# Nanobody variants against a DUF4783 domain

The nanobody covers a surface made mostly of β-strands on a DUF4783 domain-containing protein from Lewinellaceae. Tyrosines, an isoleucine and several small residues offer places to pack, while glutamates and arginines add charge.

Target sequence: MKLMLFIYMALLGPLFPAADQAPVALDDVCRAIGGGDIDQLVAAMDAEVELSILDEEDVYSREEAKQALNGFFAKFSPTSFGKVHQGASKSDDAEYCIGTLSTKNGSFRVYVYVAKKNNGVVLQELRFDRG

Starting nanobody: DVQLVESGGGLVQPGGSLRLSCAASGFTFSIILMGWFRQAPGKEREFIGAILVRRRITFYAVSEKGRFTISRDNSKNTLYLQMNSLRPEDTAVYYCAATAYSVDSNEAFIYWGQGTLVTVSS

Folding the sequences together gives this model.
């Protein structure tokens, strides 16, 4: 009994490859932002993601997005994320969240857009602005 | 500065239709989200729905019963609310609102119009 549970938990550990993960929810993406968990953010991304960091905007691969987020979070280390609004569209299978990222060196308005996929979401757009 | 100006309100009979417009001006950067709210006399302001401007994806309050449709004309920077099958309980001041990049407030919608009155009465 305990061995089967440990095997199951090991397969669902914190470093899930995108192919083997449990479904990701919008709240998981928001939590990853607040914790500065870049690996979890990249794992949630589509093959390409629209990423805007302080007026620098482009369509990035996961690896390019990882590099950009490493640079940003090194300079602005996240301490928390507070949602101020979210919405979901049944007809378009999409959700969004708007919130405030608190960091040691300032606060940022964050916009998160995800597409619904089966039982979870895929991160397609992420924007950070000083406000 | 940023302005949102609603128009198209008025008196309409039950079962009728009305289209509200919201003209946006003075934005020097991209608007993320535009939406409609309403406030009936003696009640709190109520979210109706919103549109993600770039992606053109609409989102509606759970209580919305499919009588209202949100759309936007990007060439005119104008948001619309098409209201059909109107009922007396739809009587309210209707507000246009927008979200832009700002951390000055804990509110999701930072820019607001002055509102347009819709009265549904026989």
């Amino acid at each position: 009994m305990k061995l089967m549970l440990f095997i199951y938990m090991a397969l669902l550990g914190p470093l899930f490859p995108a192919a083997d993960q449990a479904p990701v929810a919008l709240d998981d993406v928001c939590r990853a932002i607040g914790g500065g968990d870049i690996d979890q953010l990249v794992a949630a991304m589509d093959a390409e993601v629209e990423l805007s960091i302080l007026d620098e905007e482009d369509v990035y691969s996961r690896e390019e997005a990882k590099q950009a987020l490493n640079g940003f979070f090194a300079k602005f280390s996240p301490t928390s994320f507070g949602k101020v609004h979210q919405g979901a569209s049944k007809s378009d299978d999409a959700e969004y969240c708007i919130g405030t990222l608190s960091t040691k060196n300032g606060s940022f308005r964050v916009y998160v857009y995800v597409a619904k996929k089966n039982n979870g979401v895929v991160l397609q757009e992420l924007r950070f602005d000083r406000g | 500065d940023v302005q949102l100006v609603e128009s198209g309100g008025g008196l309409v009979q039950p079962g009728g239709s009305l289209r509200l417009s919201c003209a946006a001006s003075g934005f020097t950067f991209s608007i993320i989200l535009m939406g409609w709210f309403r406030q009936a006399p003696g009640k709190e302001r109520e979210f109706i729905g919103a549109i993600l401007v770039r992606r053109r994806i609409t989102f509606y309050a759970v209580s919305e019963k499919g009588r209202f449709t949100i759309s936007r004309d990007n060439s005119k920077n104008t948001l619309y609310l098409q209201m059909n099958s109107l009922r007396p309980e739809d009587t309210a001041v209707y507000y246009c609102a927008a979200t832009a990049y700002s951390v000055d407030s804990n509110e999701a919608f930072i820019y607001w119009g002055q509102g347009t009155l819709v009265t549904v009465s026989s």

Residues are numbered sequentially along each chain, not by an antibody scheme. All structures and binding changes here are computed predictions rather than observations.

1. The starting nanobody is the first baseline. F59H changes a CDR2 phenylalanine that lies across the target's Gly87, Ala88, Ser89, Ala94, Glu95 and Tyr96. The predicted outcome is a loss of binding. The variant cannot be placed reliably, but a smaller, more polar ring probably suits this patch less well.

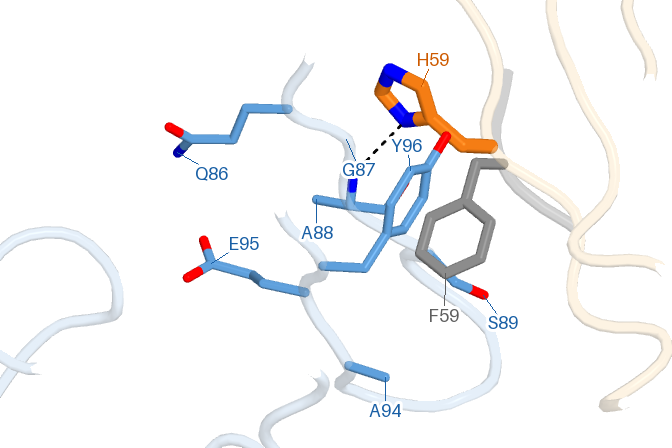
F59H, with the old side chain gray, the new one orange, and target residues including Gly87, Ala88 and Tyr96 blue. Only one of the repeated predictions is pictured each time, with dashes for its possible hydrogen bonds; the text goes by what most predictions agree on, which may be fewer bonds.

2. Y101W and V103R change CDR3, where Tyr101 hydrogen-bonds to target Arg127 and leans on Asp129, and Val103 rests against target Phe108, Arg109 and Arg130. In the model the pair seems binding-neutral, and the baseline stays. Trp101 reaches target Tyr111 but gives up the hydrogen bond, while Arg103 only grazes Arg130. Gains and losses may cancel.

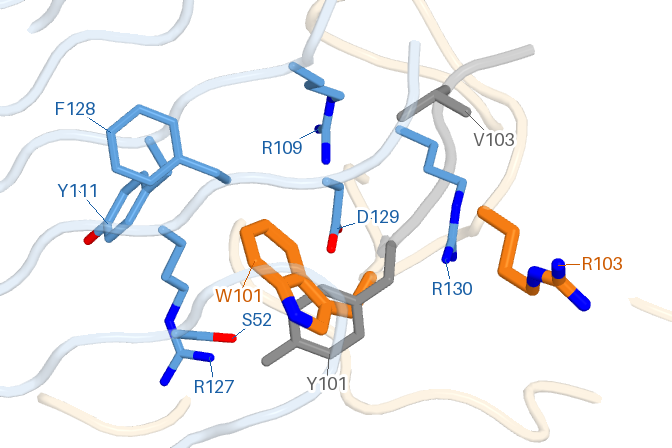
Y101W and V103R near target Tyr111, Arg127 and Arg130, with the old binder overlaid on the new pose.

3. V103L enlarges the same valine, and F109L replaces a CDR3 ring that sits against target His85. Together they greatly weaken predicted binding. No dependable pose emerges; losing the aromatic contact is a plausible cause, but this design cannot separate the changes.

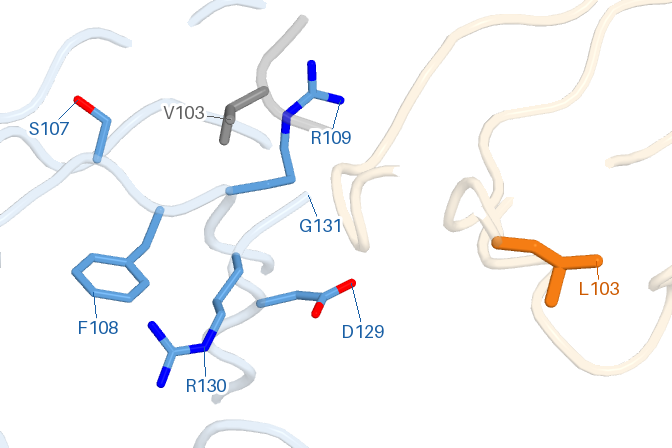
V103L near target Phe108, Arg109 and Arg130, with the variant overlaid on the earlier pose.

4. F59Q puts an amide in place of the ring covering the target's Gly87 and Tyr96. The variant is predicted to bind far less strongly than the baseline. Its placement is uncertain, and a flexible polar chain is presumably a poor substitute for a flat hydrophobic face.

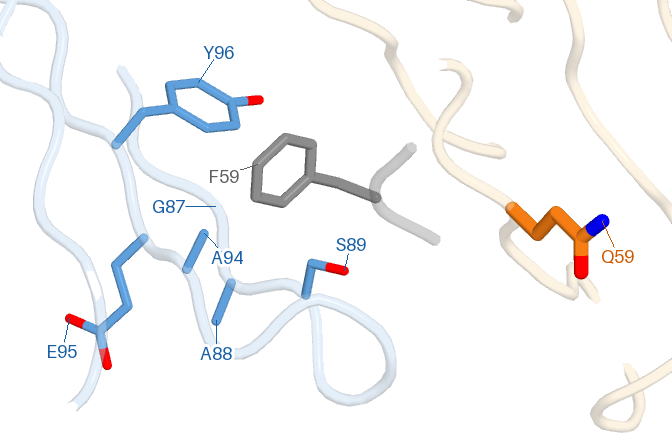
F59Q near target Gly87, Ala88 and Tyr96, with the variant overlaid on the earlier pose.

5. I57V shortens a CDR2 residue touching target Asp92 and Tyr113, while A108Y enlarges a CDR3 residue against target Val84 and His85. The computed verdict is strongly destabilizing for binding. Without a trustworthy pose, lost packing and crowding both remain possible explanations.

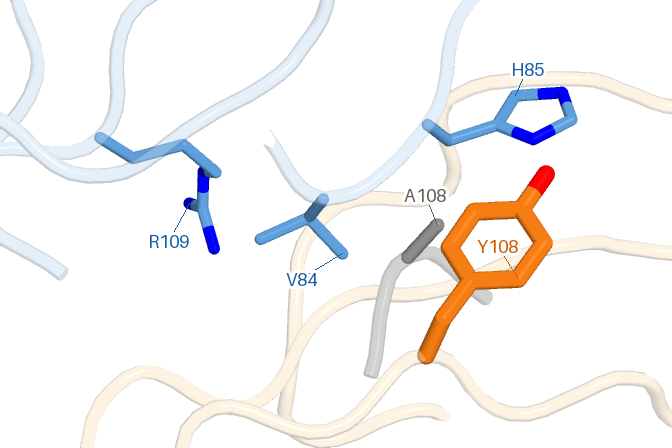
A108Y beside target Val84, His85 and Arg109.

6. L33I changes a CDR1 leucine on target Tyr96 and Ile98, and L52F a CDR2 leucine on target Tyr111 and Tyr113. The model suggests that affinity stays about where it was, so neither is kept. Ile33 adds target Tyr111, Phe52 trades Tyr111 for Tyr96, and binder Thr58 loses its backbone hydrogen bond to target Ser89. The hydrophobic packing seems to rearrange without net benefit.

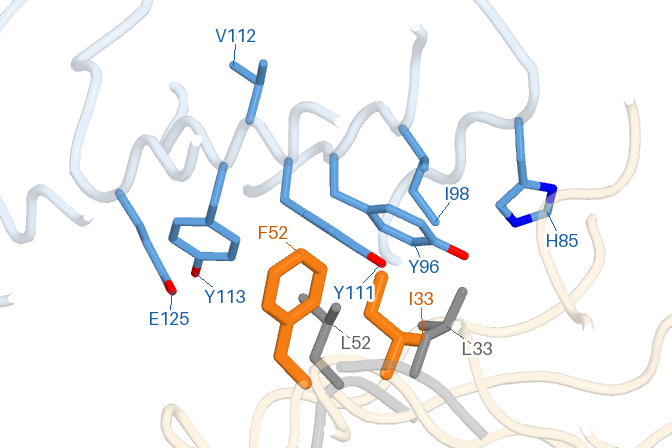
L33I and L52F among target Tyr96, Ile98, Tyr111 and Tyr113.

7. V103D puts an acid where valine meets the target's Phe108, Arg109 and Arg130. The predicted outcome is no real change in binding, and the baseline stands. Asp103 merely brushes target Arg130 and Gly131 and makes no salt bridge, suggesting that the valine's packing matters little in this baseline.

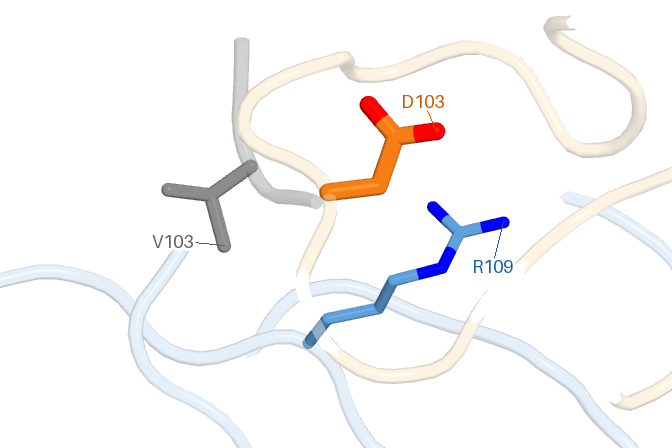
V103D near target Arg109, with the old binder overlaid on the new pose.

8. F109D swaps the ring on target His85 for a carboxylate. This seems to hurt modelled binding badly. The complex has no well-defined pose, but since the design with leucine here also fared poorly, the aromatic ring is probably important.

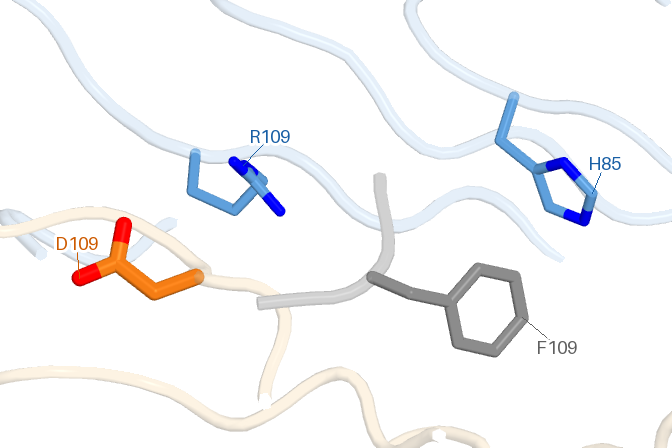
F109D near target His85 and Arg109, with the variant overlaid on the earlier pose.

9. L33Q replaces the leucine on target Tyr96 and Ile98 with a polar residue. It sharply weakens predicted binding, and the nanobody cannot be positioned with confidence. Isoleucine was tolerated alongside L52F, so the requirement is likely a hydrophobic side chain.

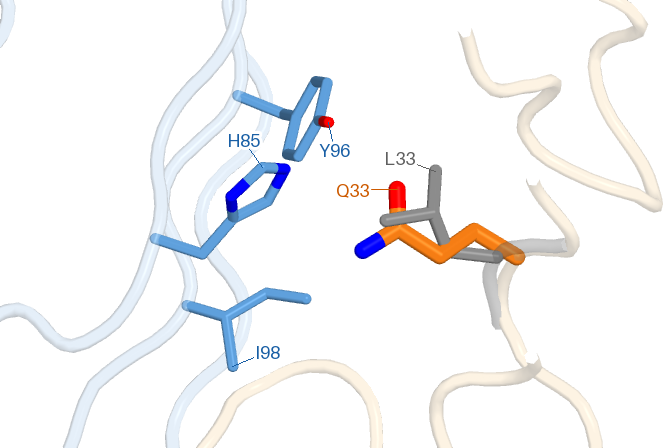
L33Q near target His85, Tyr96 and Ile98, with the variant overlaid on the earlier pose.

10. A108Y, now alone, replaces the methyl group against target Val84 and His85. The variant is expected to bind less strongly than the baseline. Its pose is unresolved, though tyrosine may simply be too bulky. The larger loss in design 5 suggests that I57V added a cost there.

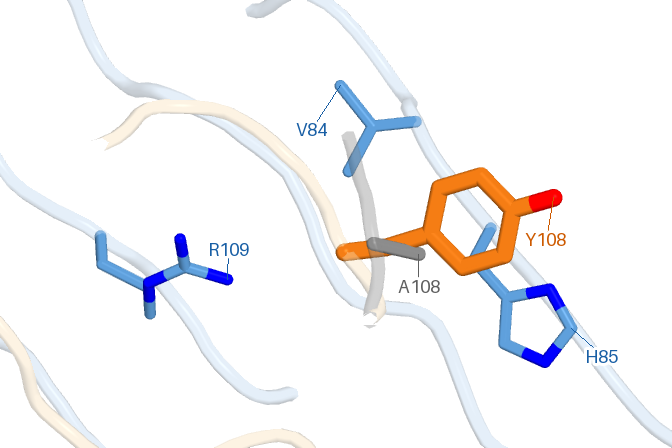
A108Y with target Val84, His85 and Arg109.

11. V103G removes the side chain that meets target Phe108, Arg109 and Arg130. The computed verdict is stabilizing for binding, and this becomes the baseline. Gly103 hardly reaches the target, and binder Ser105 loses its backbone hydrogen bond to target Arg109. The contacts do not explain the gain.

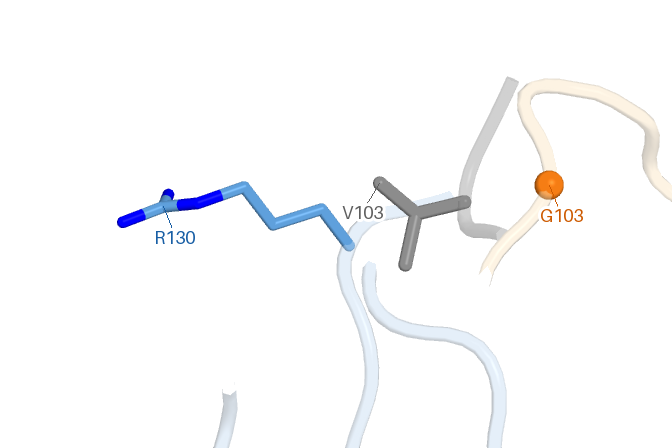
V103G near target Arg130, with the old binder overlaid on the new pose.

12. R54G removes a CDR2 arginine that forms salt bridges with target Glu50 and Glu125, though it also lies near Arg127. E107L changes a CDR3 residue with a backbone hydrogen bond to target Arg109. The model puts affinity far lower than before and gives no reliable pose. The lost salt bridges are a likely contributor, but neither change is tested alone.

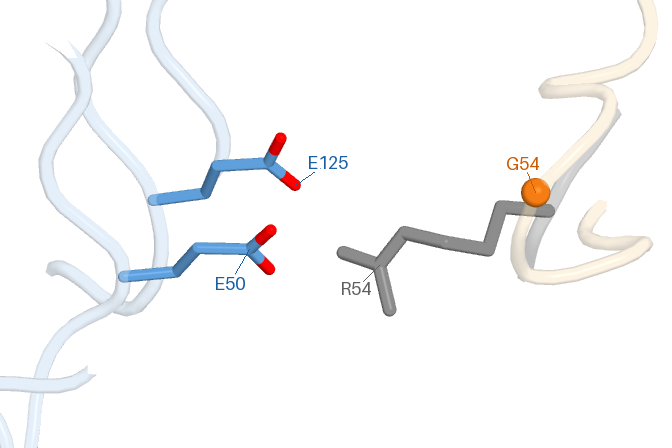
R54G beside target Glu50 and Glu125.

13. I32L reshapes a CDR1 residue on target Tyr111, and D104N neutralizes a CDR3 aspartate that just reaches target Gly131. The predicted outcome is a gain in binding, and both changes join Gly103 in the baseline. Leu32 stays on Tyr111, Asn104 settles against Gly131, and binder Ser102 now meets target Asp129. Removing a negative charge near Asp129 may help, as may leucine's shape; the credit cannot be divided.

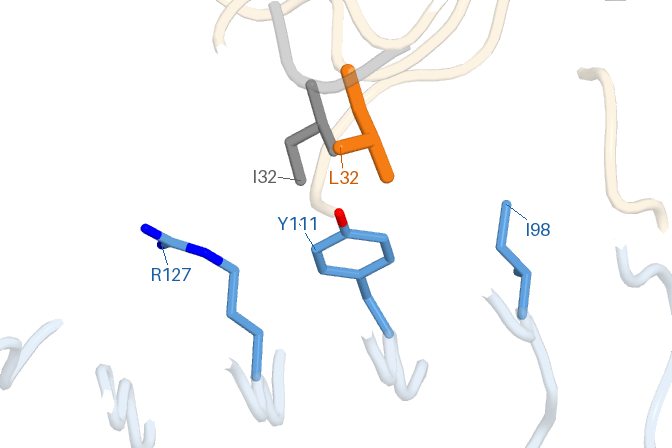
I32L among target Ile98, Tyr111 and Arg127.

14. F59L puts an aliphatic side chain on the target patch formed by Gly87 to Ser89 and Ala94 to Tyr96. It seems to hurt predicted binding severely. Leu59 loses Ala94 and Glu95 while holding the rest, so hydrophobicity without the ring's reach appears insufficient.

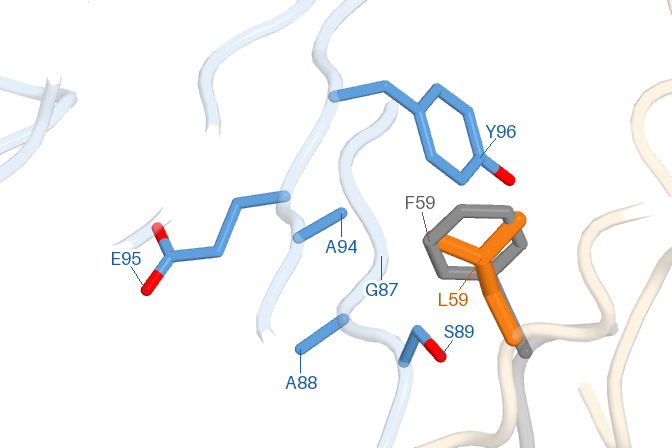
F59L over target Gly87 to Ser89 and Ala94 to Tyr96.

15. T99Q lengthens a CDR3 residue that hydrogen-bonds to target Arg109. It has essentially no effect on computed binding and is not kept. Gln99 retains the bond and adds packing. Binder Ala100 gains a backbone hydrogen bond to that arginine while Glu107 and Ala108 lose theirs, apparently an even trade.

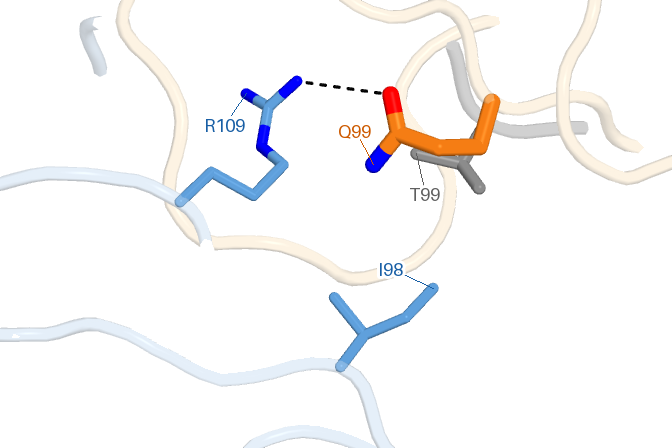
T99Q beside target Ile98 and Arg109.

16. G103V restores valine where glycine skims the target's Arg109, Arg130 and Gly131. The variant is predicted to bind more strongly than the baseline and replaces it. Val103 rests on target Arg109, binder Ser102 leaves target Asp129 and hydrogen-bonds to Asp55, and binder Asn106 meets target Gly131. The opposite change was favored in design 11, so the preference may depend on Leu32 or the neighboring Asn104.

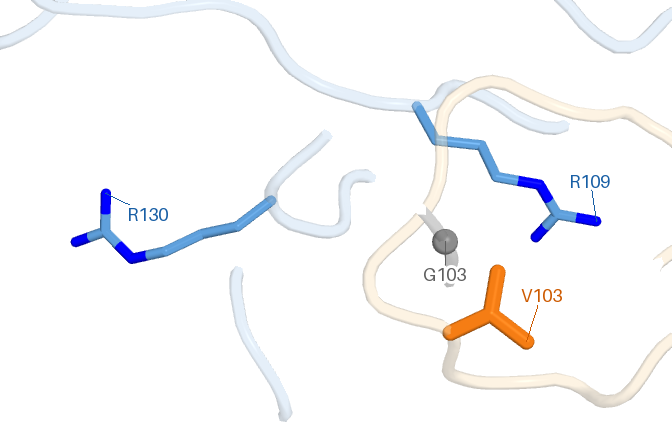
G103V beside target Arg109 and Arg130.

17. F59Y adds a hydroxyl to the ring spanning the target's Gly87 to Ser89 and Ala94 to Tyr96. The computed verdict is strongly destabilizing for binding. Like leucine, Tyr59 loses target Ala94 and Glu95, perhaps because accommodating the hydroxyl shifts the ring.

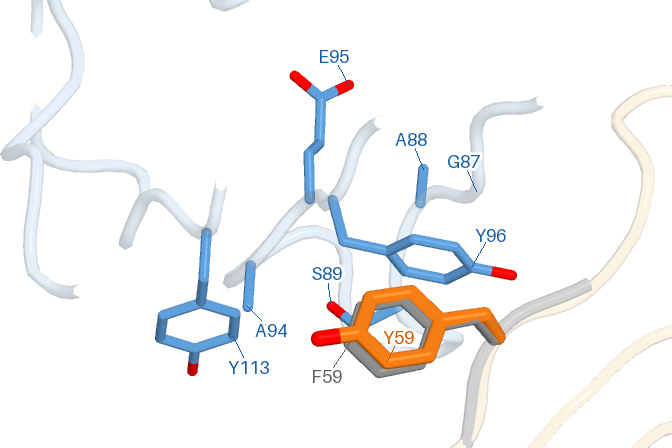
F59Y with target Gly87 to Ser89, Ala94 to Tyr96, and Tyr113.

Design 16 is the best of the series. It differs from the start only by I32L and D104N, and is predicted to bind far better, with a confidently modelled interface.

Final nanobody: DVQLVESGGGLVQPGGSLRLSCAASGFTFSILLMGWFRQAPGKEREFIGAILVRRRITFYAVSEKGRFTISRDNSKNTLYLQMNSLRPEDTAVYYCAATAYSVNSNEAFIYWGQGTLVTVSS

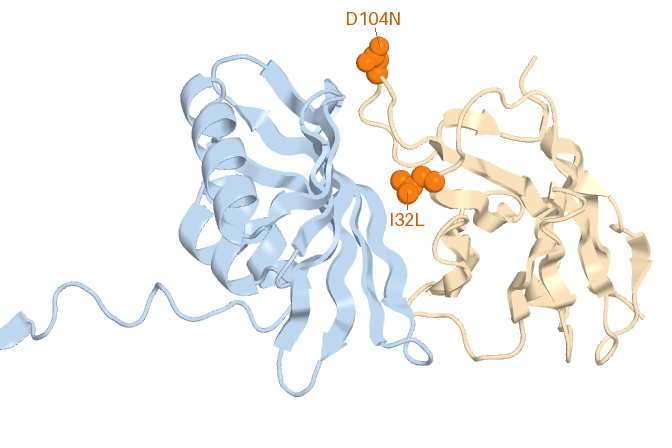
The final complex, with the target pale blue, the binder pale orange, and the I32L and D104N side chains as orange spheres.

The predictions favor a binder with closely fitted hydrophobic side chains on these strands. The clearest preference is phenylalanine at binder position 59, over target Gly87 to Ser89 and Ala94 to Tyr96; histidine, glutamine, leucine and tyrosine all do worse. They also favor a hydrophobic residue at 33 against target Tyr96, and a small Ala108 with an aromatic Phe109 against target His85. The best design keeps Leu52 on the target's Tyr111 and Tyr113, Ile57 on its Asp92, and Arg54 and Arg55 paired with its Glu50 and Glu125, although none of these binder residues is tested alone.

Binder positions 99, 101 and 103 appear more forgiving, and Leu32 with Asn104 is favored as a pair, best accompanied by Val103. The changes to avoid, by these predictions, are polar residues at 33 or 109, bulk at 108, replacing Phe59, and probably removing the arginine at 54.